# An antibody Fv against a Streptomyces ABM domain protein

The target is an ABM domain-containing protein from Streptomyces. The site combines two helical stretches with neighbouring strands and loops, mixing small nonpolar side chains with arginines and glutamates. Every structure and effect on binding here comes from computation rather than experiment.

Target sequence: MEEHFVWVTTRRLRPGTLEEFERAWRPATYPQGLLRSYAYWSDDGQEVTGVSFWTSREACDAWRGSEPEAQRRAAMAPYVVEEREGFYRGRELAAPQR

Starting design: VH: EVQLVQSGAEVKKPGASVKVSCKASGYTFTSHFIHWVRQAPGQGLEWIGGIDPKDGDTKYRQKFQGRVTMTADTSTSTVYMELSSLRSEDTAVYYCARELFIKSDKSVATYLDVWGQGTLVTVSS VL: DVQVTQSPSSLSASVGDRVTITCRSSQSFSGYYGYRPLSWYLHKPGKAPQLLIYEASKRASGVPDRFSGSGSGTDFTLTISSLQPEDFATYYCMQFYYATYTFGQGTKVEIK

Backbone model:
């Protein structure tokens, strides 16, 4: 099973701003070295998690330091109360057949 | 009209705690964050932190993390700020202030529009 | 955290003078739908702070026309076009970023 570099972000939002945040959060272009990305919302819509899989740490770090990413973070800033992030190694797991 | 009314002055010894109240009226209490700002003698304004009264969610300036606790009581429309392990440097006037947060498709505005009258907290031996 | 620097720390001026106070922020919002999360406050001894300007340039309700704000990116300016006796106060800029407020150190305006 191939391992990938994984970047996880979790943000707690101001109540009632999910729609505005989501518009700021969506990338306009697909970064070099991005394999997959997922977005998750808590049941109350106040916590949002992004999970992205990358070909390498170097590709992810290049994107995280890029001007497009800086502009995206600034566009999200009005709606975010708290944020955290983590970096992992990860791989796909096949679900057992029932 | 929108008002924030704070509790009266406090005198405390070093190492004690103080709890200042801020009672809101004239608006929907749970629709606006409340922030706390202080001014020590001869110093400028310093933001301490804020609370969402709807769910009690808080954000504190790192300097105060671990010493400050903010709570809200929706039944009395009152927020509280408790500062522990007091030092002489904590002598200040403490203000609560209402945040106005306005959003639309393409804009957002955030600022402190209504302020309480201030509460003097004196920490002396 | 965002750092906000005001200039000057104090000034003396006469009634009728034009007064300019500047504020520089370590965080820029240039190009984000005109979002400028900087506001200006007036503070007199013994009184609560008072909002003057929000979104860098919009006057709060009841604030006289002689007060104006401008700027974008990292550099912002408060201007009092004709100083009045009641304008003796300390002025603060404040920036909002990620639910955090940061005040400048203040500018004390003294009447000659």
């Amino acid at each position: 099973m191939e391992e990938h570099f994984v970047w996880v972000t979790t943000r707690r939002l101001r109540p009632g701003t999910l729609e505005e945040f989501e518009r700021a959060w969506r990338p306009a272009t697909y970064p070099q070295g991005l394999l997959r990305s997922y977005a998750y919302w808590s049941d109350d819509g106040q916590e949002v998690t992004g999970v992205s899989f990358w070909t390498s740490r170097e590709a992810c770090d290049a994107w995280r330091g890029s001007e497009p990413e800086a502009q995206r973070r600034a566009a999200m800033a009005p709606y975010v109360v708290e944020e955290r992030e983590g970096f992992y190694r990860g791989r796909e797991l096949a679900a057992p057949q029932r | 009209e929108v008002q924030l009314v704070q509790s009266g002055a406090e005198v405390k010894k070093p190492g004690a705690s103080v709890k200042v109240s801020c009672k809101a009226s004239g608006y929907t209490f749970t629709s606006h964050f409340i922030h706390w700002v202080r001014q020590a003698p001869g110093q400028g304004l310093e933001w301490i932190g804020g609370i969402d009264p709807k769910d009690g969610d808080t954000k504190y300036r790192q300097k105060f993390q671990g010493r400050v606790t903010m709570t809200a009581d929706t039944s009395t429309s009152t927020v509280y700020m408790e500062l522990s392990s007091l030092r002489s440097e904590d002598t200040a006037v403490y203000y609560c202030a209402r945040e106005l947060f306005i959003k639309s498709d393409k804009s957002v505005a955030t600022y402190l529009d209504v302020w309480g009258q201030g509460t003097l907290v004196t920490v002396s031996s | 955290d965002v750092q906000v620097t005001q200039s000057p720390s104090s000034l003396s001026a006469s009634v009728g003078d034009r007064v300019t106070i500047t504020c520089r922020s370590s965080q820029s919002f240039s190009g984000y739908y005109g979002y400028r999360p900087l506001s200006w406050y007036l503070h007199k001894p013994g009184k609560a702070p008072q909002l003057l300007i929000y979104e860098a340039s919009k006057r709060a309700s009841g604030v006289p026309d002689r007060f104006s704000g401008s700027g974008s990116g990292t550099d912002f300016t408060l201007t009092i076009s004709s100083l009045q006796p009641e304008d003796f106060a300390t002025y603060y800029c404040m920036q909002f970023y990620y639910a955090t407020y940061t005040f400048g150190q203040g500018t004390k305006v003294e009447i000659k």

Numbering is sequential along each chain, not by an antibody scheme. Each mutant is built on and compared with the working design, the best so far.

## CDR-L3, CDR-H2 and CDR-L1

Light-chain A99V enlarges a CDR-L3 alanine that rests against target Val81. Judged against the working design, it confers diminished predicted binding. The mutant cannot be placed reliably on the target; possibly there is too little room for a branched side chain. Alanine stays.

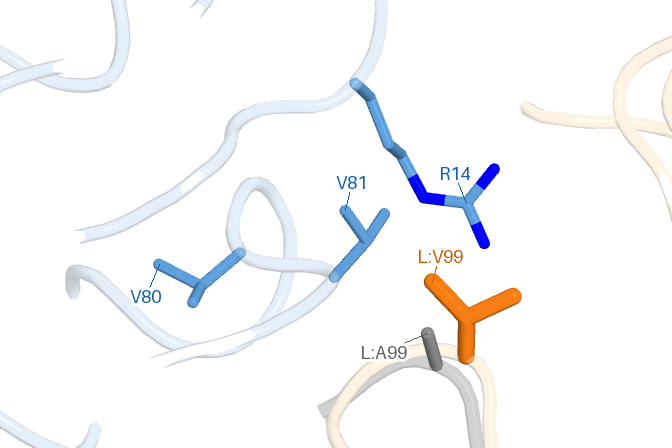
Light-chain A99V near target Arg14, Val80 and Val81, with the old side chain gray, the new one orange and target residues blue. Only one of the repeated predictions is pictured each time, with dashes for its possible hydrogen bonds; some don't hold up in repeat predictions, and the text doesn't count them.

Heavy-chain D57F replaces a CDR-H2 aspartate that lies against target Arg12 and forms a salt bridge with it. The modelled hold is neither appreciably tighter nor looser. The ring meets target Arg12, Val81 and Glu82, while heavy-chain Asp55 takes over the salt bridge and heavy-chain Phe33 leaves target Arg14. These exchanges probably cancel, and the aspartate is retained.

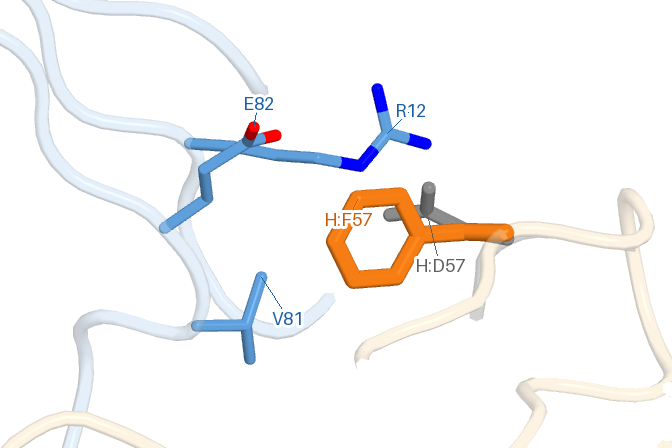
Heavy-chain D57F with target Arg12, Val81 and Glu82.

Light-chain Y35V shortens a CDR-L1 residue that sits against target Pro78. The prediction is a loss in affinity, so tyrosine stays. No dependable bound structure emerges, but aromatic rings pair well with proline, and valine may fall short of it.

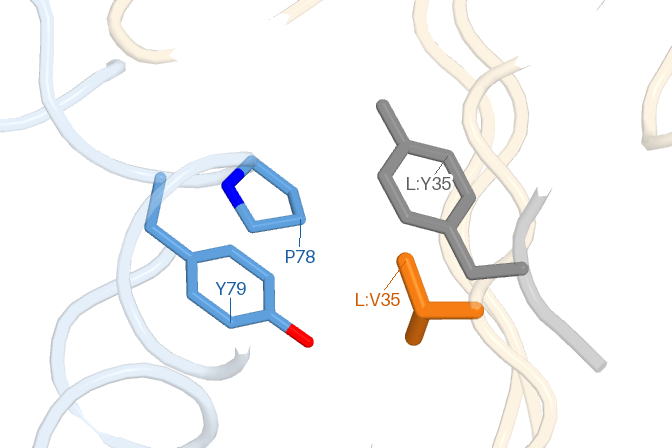
Light-chain Y35V beside target Pro78 and Tyr79.

Light-chain Y98K replaces a CDR-L3 tyrosine that covers target Ala77, Val80 and Glu83 and hydrogen-bonds to the backbone of target Arg73. Against the working design, computed binding is weaker, and the mutant is dropped. Its placement is uncertain; a flexible, charged side chain probably suits this largely nonpolar patch poorly, despite the nearby glutamate.

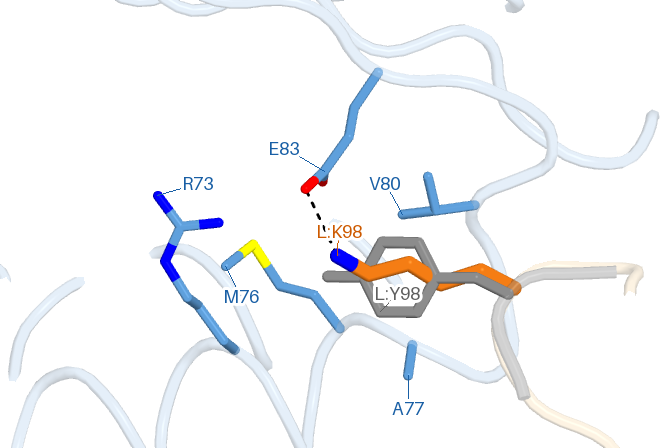
Light-chain Y98K with target Arg73, Ala77, Val80 and Glu83.

Light-chain Y98L/A99G changes that same tyrosine to leucine and removes the neighbouring methyl group that meets target Val81. Predicted binding is about the same. Leucine keeps only target Ala77 and Val80, while glycine makes a backbone-to-backbone hydrogen bond with Val80. The heavy-chain Thr58 backbone also bonds to target Arg12, and heavy-chain Lys103 slips off target Thr17. New hydrogen bonds may offset the lost contacts. Neither substitution is kept.

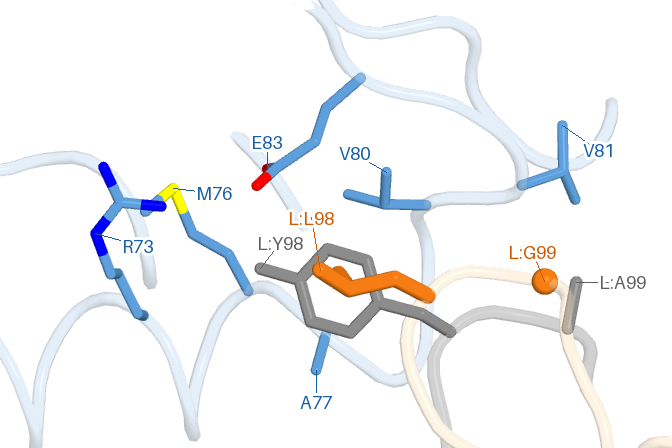
Light-chain Y98L/A99G with target Arg73, Ala77, Val80, Val81 and Glu83.

## The two CDR3 loops

Heavy-chain T110V swaps a hydroxyl for a methyl at a CDR-H3 position with no persistent target contact. It confers improved predicted binding and enters the working design. Valine makes no lasting contact either, and packing is lost between heavy-chain Phe33 and target Val81, and between heavy-chain Asp57 and target Arg12. The contacts do not explain the gain, though an effect on loop shape is conceivable.

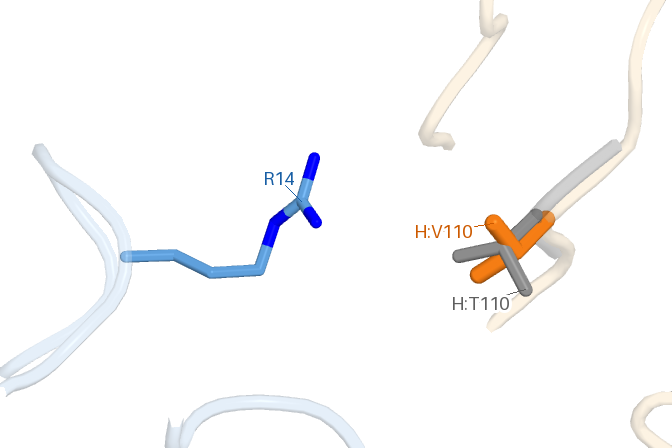
Heavy-chain T110V shown with target Arg14.

Light-chain Y98R puts arginine in place of the ring spanning target Ala77, Val80 and Glu83. The modelled hold is far looser, and the substitution is discarded. There is no trustworthy pose to inspect, but together with lysine, this suggests that the patch disfavors a positive side chain.

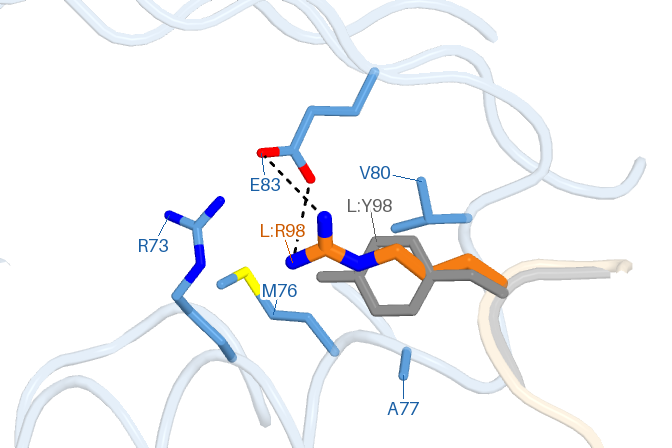
Light-chain Y98R with target Arg73, Ala77, Val80 and Glu83.

Heavy-chain K103Y replaces a CDR-H3 lysine that runs along target Thr17 and Glu20, pairs with the Glu20 charge and hydrogen-bonds to the target Gly16 backbone. A large loss in affinity is expected, so lysine stays. The complex cannot be modelled with confidence. Tyrosine cannot form the salt bridge, which is probably part of the cost.

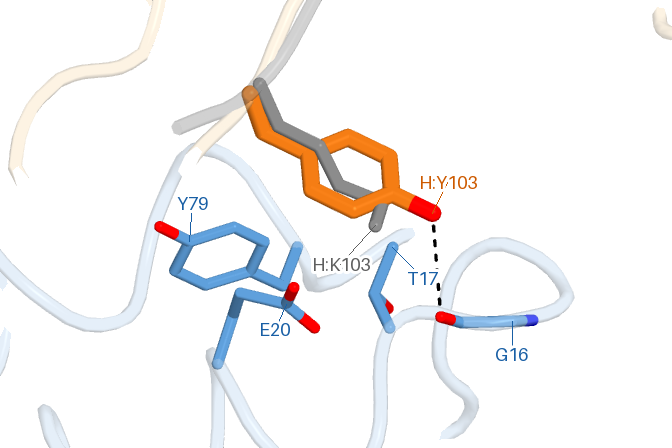
Heavy-chain K103Y with target Gly16, Thr17, Glu20 and Tyr79.

The mutant D105S/Y98F alters heavy-chain Asp105, salt-bridged to target Arg23, and light-chain Tyr98, hydrogen-bonded to the target Arg73 backbone. Against the working design, it is predicted to bind more strongly, and both substitutions carry forward. Serine only grazes Arg23, phenylalanine nestles against target Arg73, Ala77, Val80 and Glu83, and light-chain Tyr32 leaves target Ala75. The two polar interactions appear dispensable, but this mutant alone cannot apportion the credit.

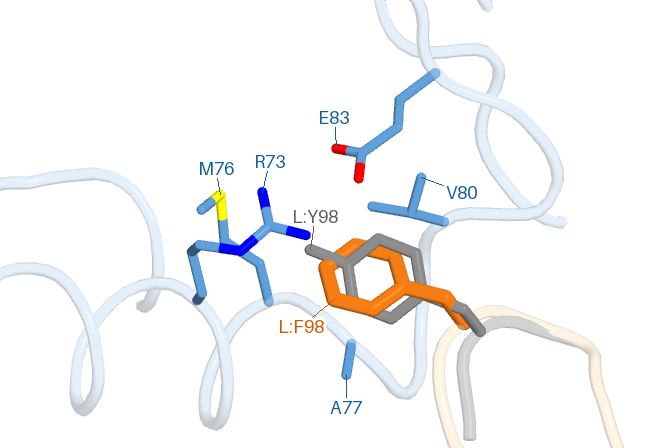
Light-chain Y98F with target Arg73, Ala77, Val80 and Glu83.

## The CDR-L3 aromatics along the helix

Light-chain Y97W enlarges a ring that touches target Ala77. Computed binding is stronger, and tryptophan joins the working design. The indole reaches target Ala74 as well as Ala77. These alanines lie about a helical turn apart, and probably offer a shallow nonpolar surface that a broader ring covers better.

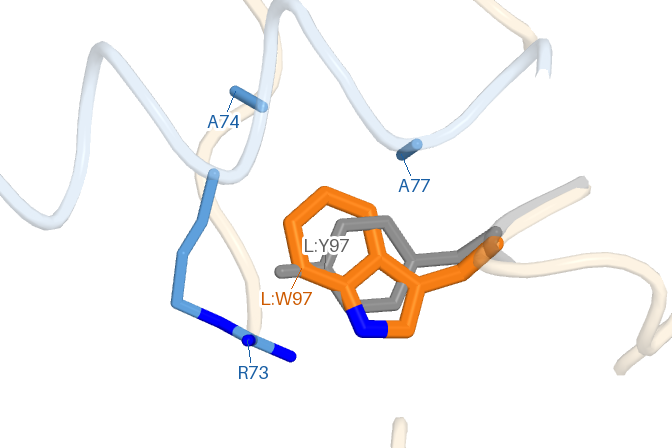
Light-chain Y97W beside target Arg73, Ala74 and Ala77.

Light-chain W97Y/F98L replaces both the indole over those alanines and the phenyl ring on target Arg73, Ala77, Val80 and Glu83. The pair confers diminished predicted binding and is not kept. Tyrosine gives up target Ala74, leucine gives up Arg73, and heavy-chain Phe101 loses target Thr17. Reduced coverage of the helix is a plausible cause, though each substitution's share is unknown.

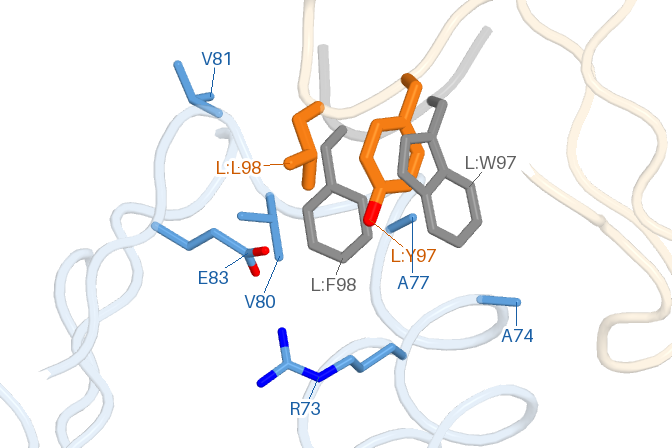
Light-chain W97Y/F98L with target Arg73, Ala74, Ala77, Val80 and Glu83.

Light-chain F98Y adds a hydroxyl to the ring lying between target Arg73 and Glu83. The modelled hold is looser, so phenylalanine stays. The hydrogen bond to the Arg73 backbone returns in place of packing on that residue, and may not repay the cost of stripping water from the hydroxyl. This isolates a preference for phenylalanine, while the contribution of heavy-chain D105S remains unresolved.

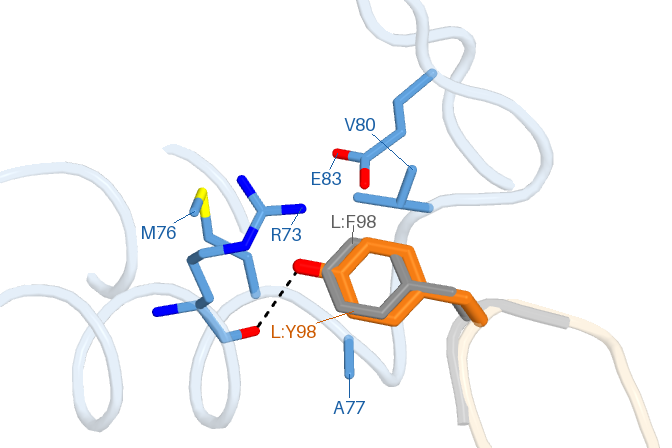
Light-chain F98Y with target Arg73, Ala77, Val80 and Glu83.

## CDR-H3 at target Glu20

Heavy-chain K103Y, now in the updated working design, again replaces the lysine engaging target Gly16, Thr17 and Glu20. Predicted affinity falls steeply, and lysine is retained. Once more no convincing pose results. The same outcome in two backgrounds suggests that this site wants lysine's charge, its slender shape, or both.

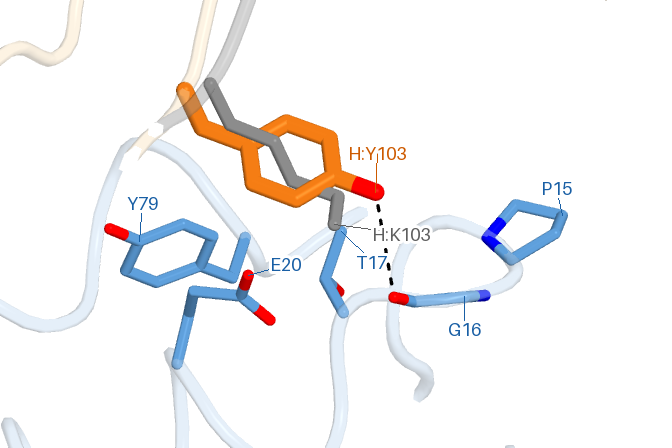
Heavy-chain K103Y with target Pro15, Gly16, Thr17 and Glu20.

## Around target Pro78, Val81 and Arg14

Light-chain F96H puts a smaller, more polar ring at a CDR-L3 position touching target Pro78. Against the working design, computed binding is stronger, and histidine is adopted. It keeps the proline contact, while light-chain Tyr33 gains target Arg23 and Ala24, and light-chain Tyr35 gains target Ala77. The benefit may therefore be indirect, with histidine letting CDR-L1 settle closer.

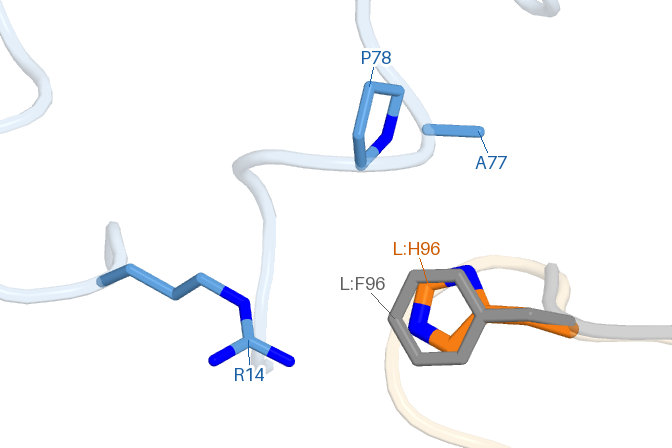
Light-chain F96H with target Arg14, Ala77 and Pro78.

Light-chain F98W/A99W enlarges the alanine on target Val81 and the adjacent phenylalanine, which now supplements its packing with a backbone hydrogen bond to target Ala77. Predicted binding is much weaker, and both are discarded. The indoles reach further residues, including target Met76 and Glu82, but that hydrogen bond disappears. Heavy-chain Asp57 ends up near the like-charged Glu82, heavy-chain Val108 leaves target Tyr79, and light-chain Tyr32 leaves target Ala75. The combined bulk probably shifts the Fv out of register.

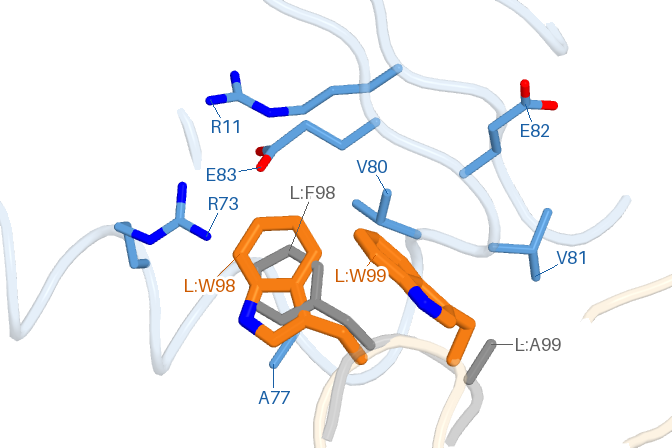
Light-chain F98W/A99W with target Arg73, Ala77, Val80, Val81, Glu82 and Glu83.

Light-chain A99V revisits the alanine against target Val81 in the current background. It confers greatly diminished predicted binding, so alanine stays. Valine still touches Val81, and light-chain Phe29 and Trp97 pick up contacts on the helix. However, heavy-chain Lys59 and light-chain Phe98 lose their hydrogen bonds to the target backbone at Val81 and Ala77, respectively, and light-chain Tyr35 leaves Ala77. The extra methyl groups seem to act as a wedge.

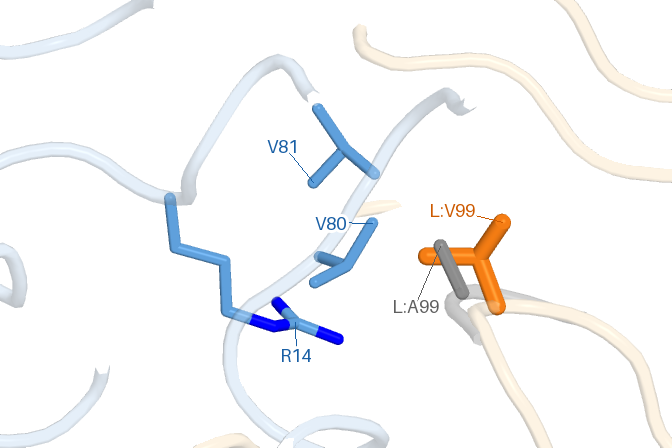
Light-chain A99V with target Arg14, Val80 and Val81.

The mutant E99Q/Y35L neutralizes heavy-chain Glu99, the CDR-H3 salt-bridge partner of target Arg14, and removes the light-chain Tyr35 ring from target Ala77 and Pro78. The modelled hold is far looser, and neither substitution is kept. No reliable pose is available. Losing the charge pair and losing the ring could both matter, but their effects cannot be separated here.

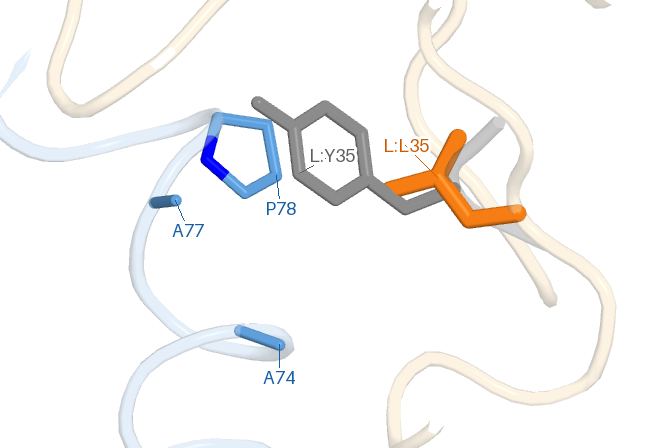
Light-chain Y35L, laid onto the earlier design's pose, with target Ala74, Ala77 and Pro78.

## The whole interface

The best design overall carries heavy-chain D105S/T110V and light-chain F96H/Y97W/Y98F. It is predicted to bind far better than the start, with a confidently modelled interface.

Final design: VH: EVQLVQSGAEVKKPGASVKVSCKASGYTFTSHFIHWVRQAPGQGLEWIGGIDPKDGDTKYRQKFQGRVTMTADTSTSTVYMELSSLRSEDTAVYYCARELFIKSSKSVAVYLDVWGQGTLVTVSS VL: DVQVTQSPSSLSASVGDRVTITCRSSQSFSGYYGYRPLSWYLHKPGKAPQLLIYEASKRASGVPDRFSGSGSGTDFTLTISSLQPEDFATYYCMQHWFATYTFGQGTKVEIK

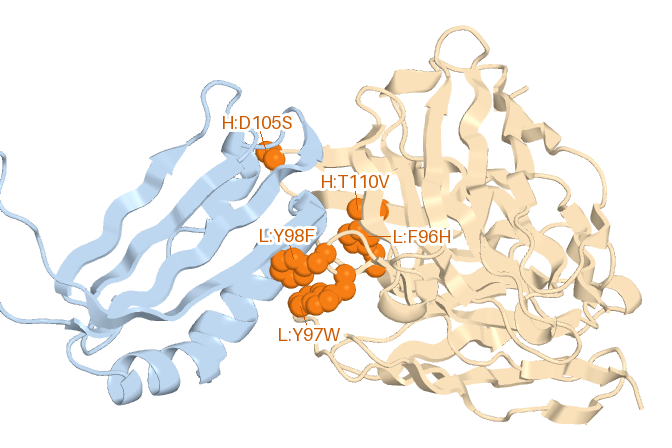
The final complex, with the target pale blue, the binder pale orange and side chains that differ from the start as orange spheres.

The predictions favor light-chain rings over the target stretch from Arg73 to Glu83: broad Trp97 across the helical alanines, nonpolar Phe98 beside it, and His96 and Tyr35 at the proline. Light-chain position 99 does best small, apparently so that neighbouring residues can reach the target backbone.

On the heavy-chain side, the favored design matches charges, with Lys103 at target Glu20, Glu99 at target Arg14 and Asp57 at target Arg12. Support is firmest for the lysine; the glutamate is changed only in a double mutant, and the aspartate can give way to phenylalanine. Valine is preferred to threonine at heavy-chain position 110, for reasons that remain unclear.

The predictions argue against a positive charge at light-chain position 98, anything bulkier than alanine at light-chain position 99, an aliphatic replacement for light-chain Tyr35, and tyrosine in place of heavy-chain Lys103.